# Side-chain changes in a minibinder against a ubiquitin-like domain

The target was a eukaryotic ubiquitin-like domain-containing protein, possibly just one domain of it.

Target sequence: MMIKVKTLTGKETEIDFDPTDTIDRIKERIEEKEGIPPPQQRLIYLGKQLADDKTAREFNIEDGSVLHLVLALRGGI

Starting binder, 86 residues: SPGFTPEQRLIEVQVRNLFRRLKEGEISPEIVKMILYILMRAFDVLSFLLVFNIAFDDYKKVLSEKKIREVERAFREALERWRAAQ

This is the structural model for those sequences.
Amino acid sequence: MMIKVKTLTGKETEIDFDPTDTIDRIKERIEEKEGIPPPQQRLIYLGKQLADDKTAREFNIEDGSVLHLVLALRGGI
Amino acid sequence: SPGFTPEQRLIEVQVRNLFRRLKEGEISPEIVKMILYILMRAFDVLSFLLVFNIAFDDYKKVLSEKKIREVERAFREALERWRAAQ
Repeated sequence: MMIKVKTLTGKETEIDFDPTDTIDRIKERIEEKEGIPPPQQRLIYLGKQLADDKTAREFNIEDGSVLHLVLALRGGI
Repeated sequence: SPGFTPEQRLIEVQVRNLFRRLKEGEISPEIVKMILYILMRAFDVLSFLLVFNIAFDDYKKVLSEKKIREVERAFREALERWRAAQ
């Protein structure tokens, strides 16, 4: 399955995922492609910020879903 | 922008891309509100407010009146939520 990640710094990228993947795992795959450390990533789907310890299935992320990525300088929230 | 800190420059690029996506119809006002809220939480809020106001003043020149009002509402609601969480 694949998602589209629209990074707010300008890039759009496609990420392969499994519905049982945690959001943290998805952030690791984004790091592999974009070089952004997961603690600096904030992911948004359908107006909700995605918690790291939940799965893609728990947020109803589907094939072709569009996610927004906001970058922070610091880890945490 | 000259004189911005690295934090302020990262805010600036994201806010300007947010406005561009809104102008081009790529993003809804509800998503704009959530992104503004996350930016307020992710950065020093005074740095965010400074950069947001400068960038928004620039983009008011090219946004429709409807989209200007949508940003103003999204900003107010995001700020109220941010203040309530403090």

All structures and binding effects described here were computed, not measured.

The site centred on the target's hydrophobic patch of L8, I44 and V70, bordered by K6, R42 and H68 and extending to the tail at L71, A72 and L73. The binder's first helix ran from that tail to the target's L8–T9 loop, while its second helix covered the patch. Each variant was made from, and compared with, the best design so far, called the reference.

## 1. L10Q

Binder L10, in helix 1, rested against target L73. The L10Q variant was predicted to be a far worse binder than the reference. It could not be placed on the target with confidence, so I can only infer that the tail leucine needed a hydrophobic partner.

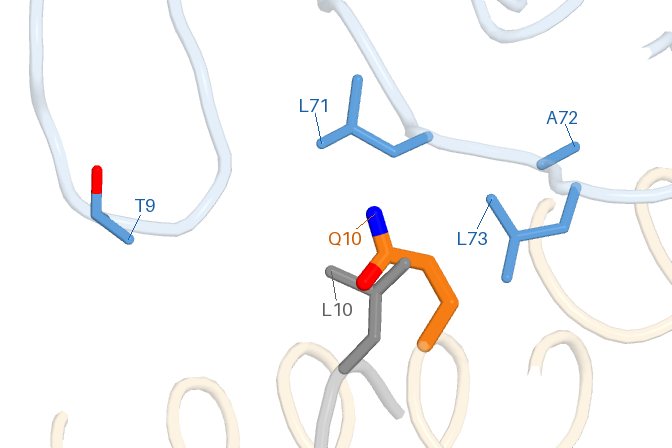
L10Q beside target T9, L71, A72 and L73, with the old side chain gray, the new one orange and target residues blue. These views use one predicted model apiece and draw its polar contacts as dashes; the text follows the consensus of the predictions, so the two can differ.

## 2. R21M

Binder R21, in helix 1, lay against target K6 and L8 and hydrogen-bonded to the T7 backbone. The computed binding outlook for R21M was strongly positive, and it became the reference.

The methionine only grazed target L8, while binder N17 gained contact with that leucine and binder Q14 lost target T9. So light a touch hardly explains the gain; removing a positive charge beside target K6 may have mattered more.

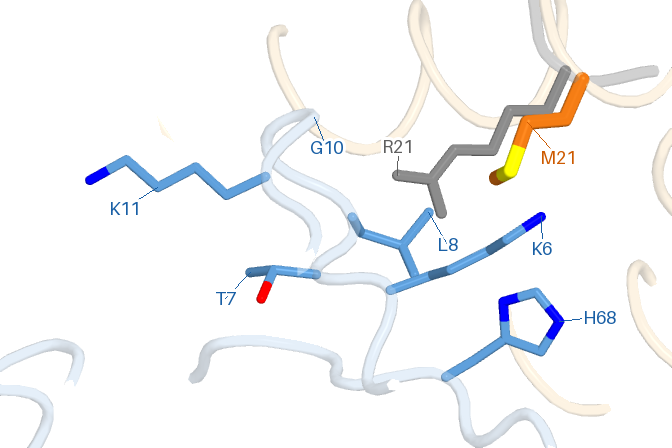
R21M with target K6, T7, L8 and H68.

## 3. L10R

Binder L10 now touched target L71 as well as L73. According to the prediction, L10R bound far worse than the reference, and no reliable arrangement of the complex emerged. Arginine's long aliphatic stem apparently could not stand in for leucine when it carried a charge toward these nonpolar residues.

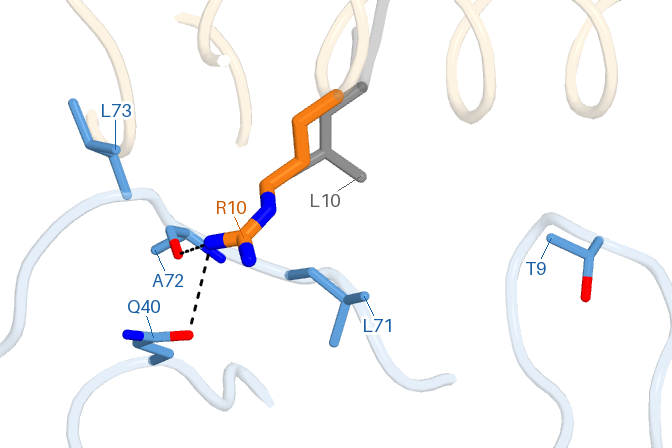
L10R with target Q40, L71, A72 and L73.

## 4. V13K+M34E

Binder V13, in helix 1, touched target T9, and binder M34, in helix 2, touched target G47. The computed verdict on the pair was a roughly equivalent binder, and neither change was kept.

Both new side chains retained those partners, and binder Q14 regained target T9. Both positions seemed to accept a charge, though opposing effects could have cancelled.

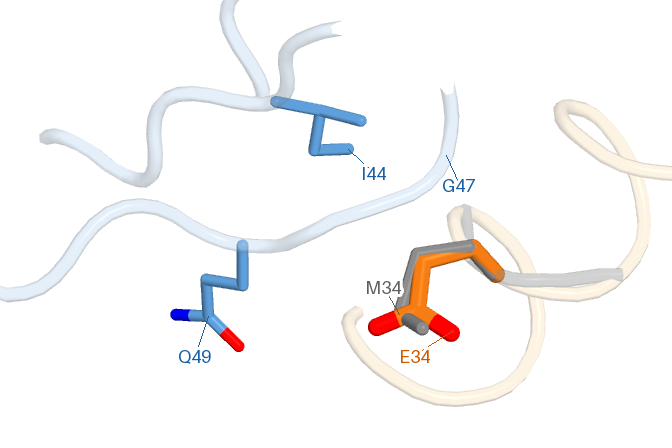
M34E with target I44, G47 and Q49.

## 5. I35L

Binder I35, in helix 2, spanned target L8, I44 and V70. The predicted effect of I35L was unfavorable for binding.

Leucine reached only I44. Binder L39 picked up target L8 and binder Q14 picked up target T9, but binder I27 lost target H68. Since the two isomers are similarly hydrophobic, the patch probably preferred isoleucine's shape, with its branch close to the backbone.

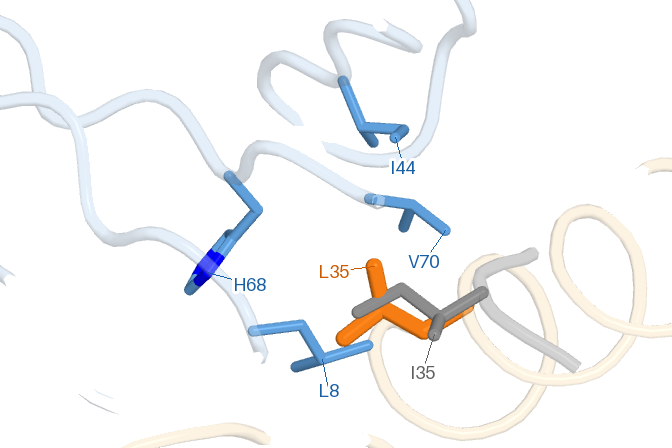
I35L with target L8, I44, H68 and V70.

## 6. F43Y

Binder F43, in the loop after helix 2, lay along target L71, A72 and L73, with a backbone hydrogen bond to R74. F43Y was modelled as about as good a binder as the reference and was not retained.

Tyrosine covered the same stretch and hydrogen-bonded to the backbone of target L71, which binder L10 no longer touched. The shared aromatic ring likely did most of the work.

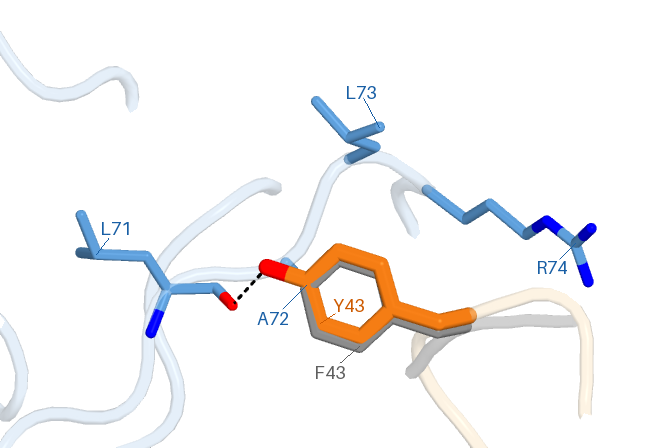
F43Y with target L71, A72, L73 and R74.

## 7. I31T

Binder I31, in helix 2, leaned on target H68. The predicted outlook for I31T was positive, and the change joined R21M in the reference.

Threonine still met the histidine, and binder M34 gained contact with target K48. A smaller, polar side chain may have suited this rim of the patch better.

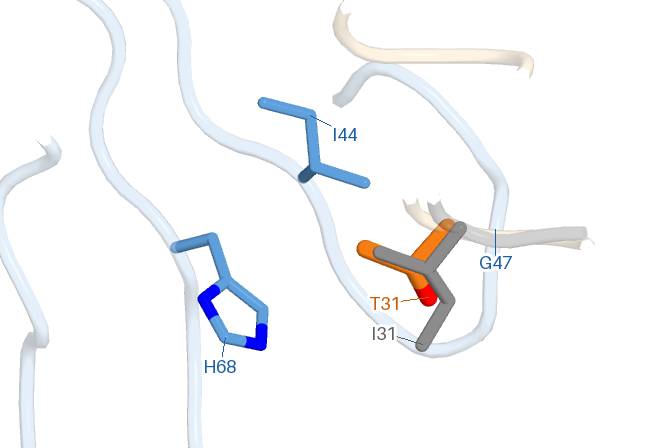
I31T with target I44, G47 and H68.

## 8. V13Q

Binder V13 still sat against target T9. By the prediction, V13Q bound much like the reference, so valine stayed.

Glutamine kept the contact and added a hydrogen bond to the T9 backbone, while binder I35 lost target I44. A new hydrogen bond often merely replaces one to water, which may be why it brought no clear benefit.

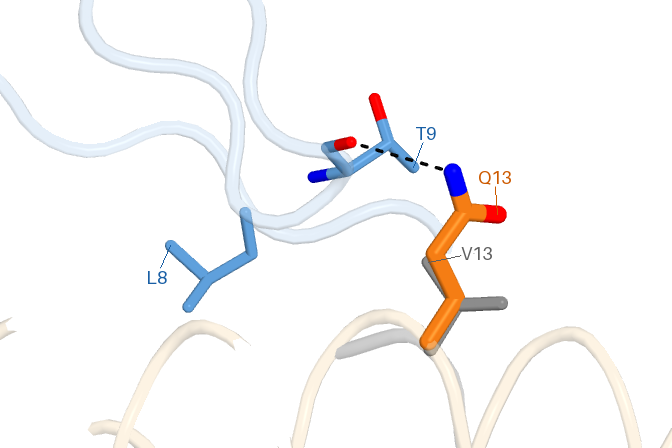
V13Q with target L8 and T9.

## 9. M34N

Binder M34 stretched across target I44, G47 and K48. For M34N, the computed verdict was an impaired binder.

Asparagine held only G47, hydrogen-bonding to its backbone. Binder E26 gained a salt bridge to target K6, but binder L18 and T31 lost target L8 and H68, respectively. As the longer glutamate had been tolerated alongside V13K, lost reach seems a likelier cause than polarity.

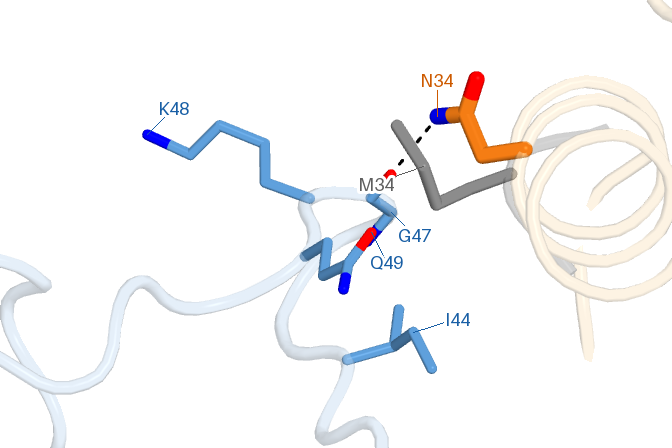
M34N with target I44, G47, K48 and Q49.

## 10. L10D

In this reference, binder L10 contacted target L73. The modelled effect of L10D was unfavorable for binding.

Aspartate still touched L73, but binder E7 lost that residue and binder F43 lost target A72. Together with glutamine and arginine, this suggested that a polar group here loosened the hold on the tail, whatever its charge.

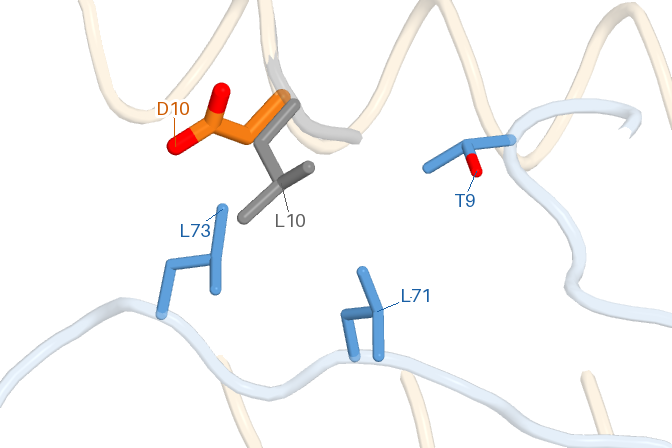
L10D with target T9, L71 and L73.

## 11. F43L

The ring of binder F43 covered target A72 and L73. F43L was predicted to be a worse binder than the reference.

Leucine made no lasting contact with the target. Binder M21 and A42 lost target L8 and A72, respectively, although binder E7 reached target R74. Given that tyrosine was tolerated, the tail probably required the breadth of an aromatic ring.

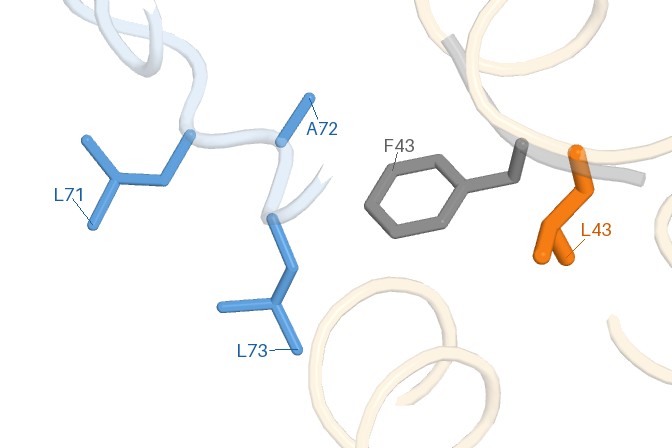
F43L with target L71, A72 and L73.

## 12. R41E

Binder R41, in helix 2, only brushed target Q49 and I77. The expected binding outlook for R41E was neutral, and the reference stood.

Glutamate formed a salt bridge with target R74. Such a pair at the edge of an interface may gain little, because water competes for both charges.

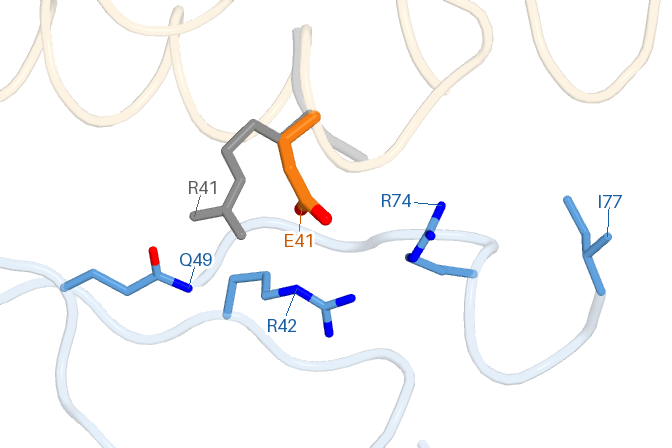
R41E with target R42, Q49, R74 and I77.

## 13. I27S

Binder I27, in the loop between the first two helices, lay against target H68. According to the prediction, I27S bound worse than the reference.

Serine found no stable partner, and binder L18 and M21 both lost target L8. The isoleucine's bulk may therefore have helped seat the neighbouring end of helix 1.

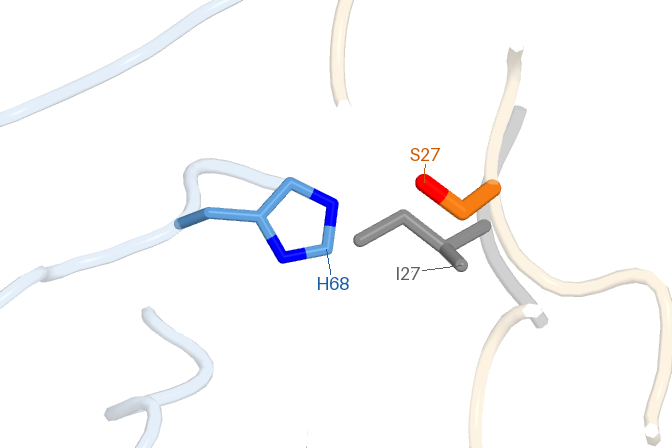
I27S with target H68.

## 14. A42D+R83L

Binder A42, at the end of helix 2, touched target A72, whereas binder R83, in helix 4, had no persistent target contact. The computed verdict was an improved binder, and both changes entered the reference.

Aspartate formed a salt bridge with target R42, while binder L83 stayed off the interface. Binder M21 reached target H68 and binder E26 paired with target K6, though binder R41 now sat near the like charge of target R42. The aspartate's bridge is a plausible cause, but neither change was tested alone.

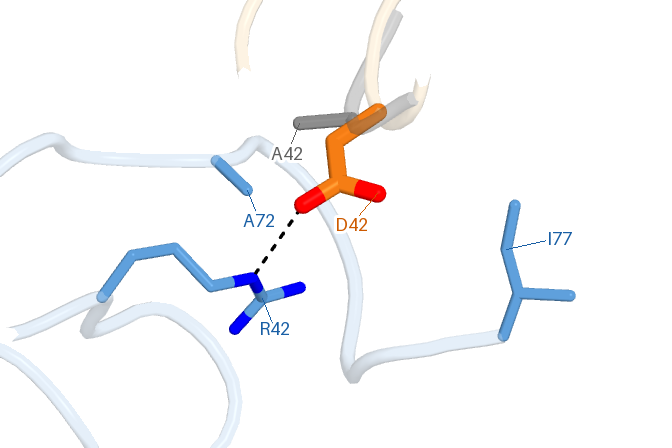
A42D with target R42, A72 and I77.

## 15. Y37K

Binder Y37, in helix 2, had no consistent partner on the target. The predicted effect of Y37K was about neutral, and it was not kept. Lysine found no partner either, so the position probably lay outside the binding surface.

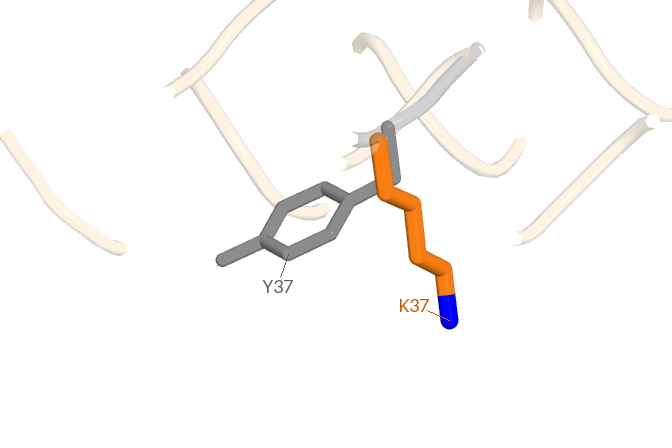
Y37K, with no target residue near enough to be drawn.

## 16. T31N

By now binder T31 touched target H68 and hydrogen-bonded to the G47 backbone. T31N was predicted to be about as good a binder as the reference, so threonine remained.

Asparagine kept the hydrogen bond and contacted target I44 instead of H68. Either small polar side chain seemed able to serve this edge.

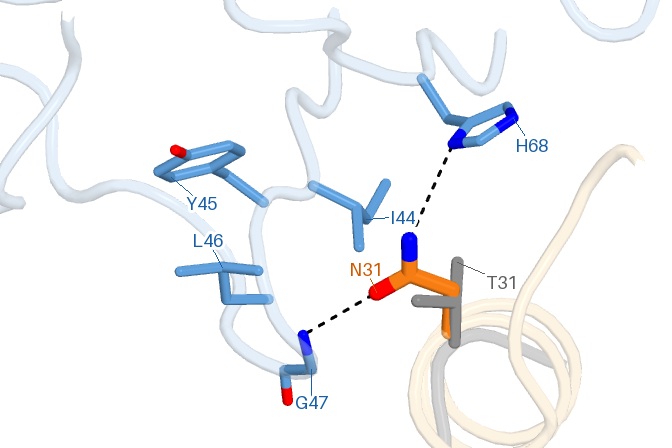
T31N with target I44, G47 and H68.

## The best design and what the target favored

The best design carried R21M+I31T+A42D+R83L. It was predicted to bind far better than the start, with a confidently modelled interface.

Final sequence: SPGFTPEQRLIEVQVRNLFRMLKEGEISPETVKMILYILMRDFDVLSFLLVFNIAFDDYKKVLSEKKIREVERAFREALERWLAAQ

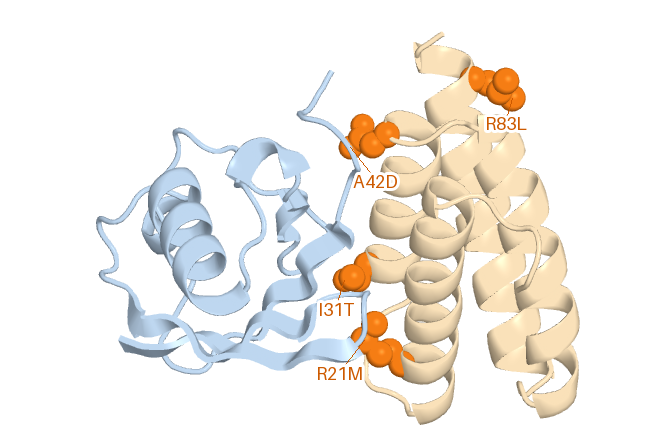
The final complex, with the target pale blue, the binder pale orange and side chains that differ from the start as orange spheres.

The predictions favored a closely fitted hydrophobic interface. On the binder, that meant isoleucine at 35 over the central patch, leucine at 10 and an aromatic ring at 43 against the tail, isoleucine at 27 on target H68, and a long side chain at 34. Binder Q14, N17, I38 and L39 also lined the interface but were never varied.

At the rim, they favored methionine over arginine at binder position 21 and a small polar residue at 31. Aspartate at 42, facing target R42, was favored too, though seen only together with R83L. Binder positions 13, 37 and 41 tolerated the changes tried.

The predictions argued against polar residues at binder position 10, leucine at 35 or 43, and short polar side chains at 27 or 34. An added hydrogen bond or salt bridge was not in itself enough to improve predicted binding, particularly when hydrophobic contact was lost along the way.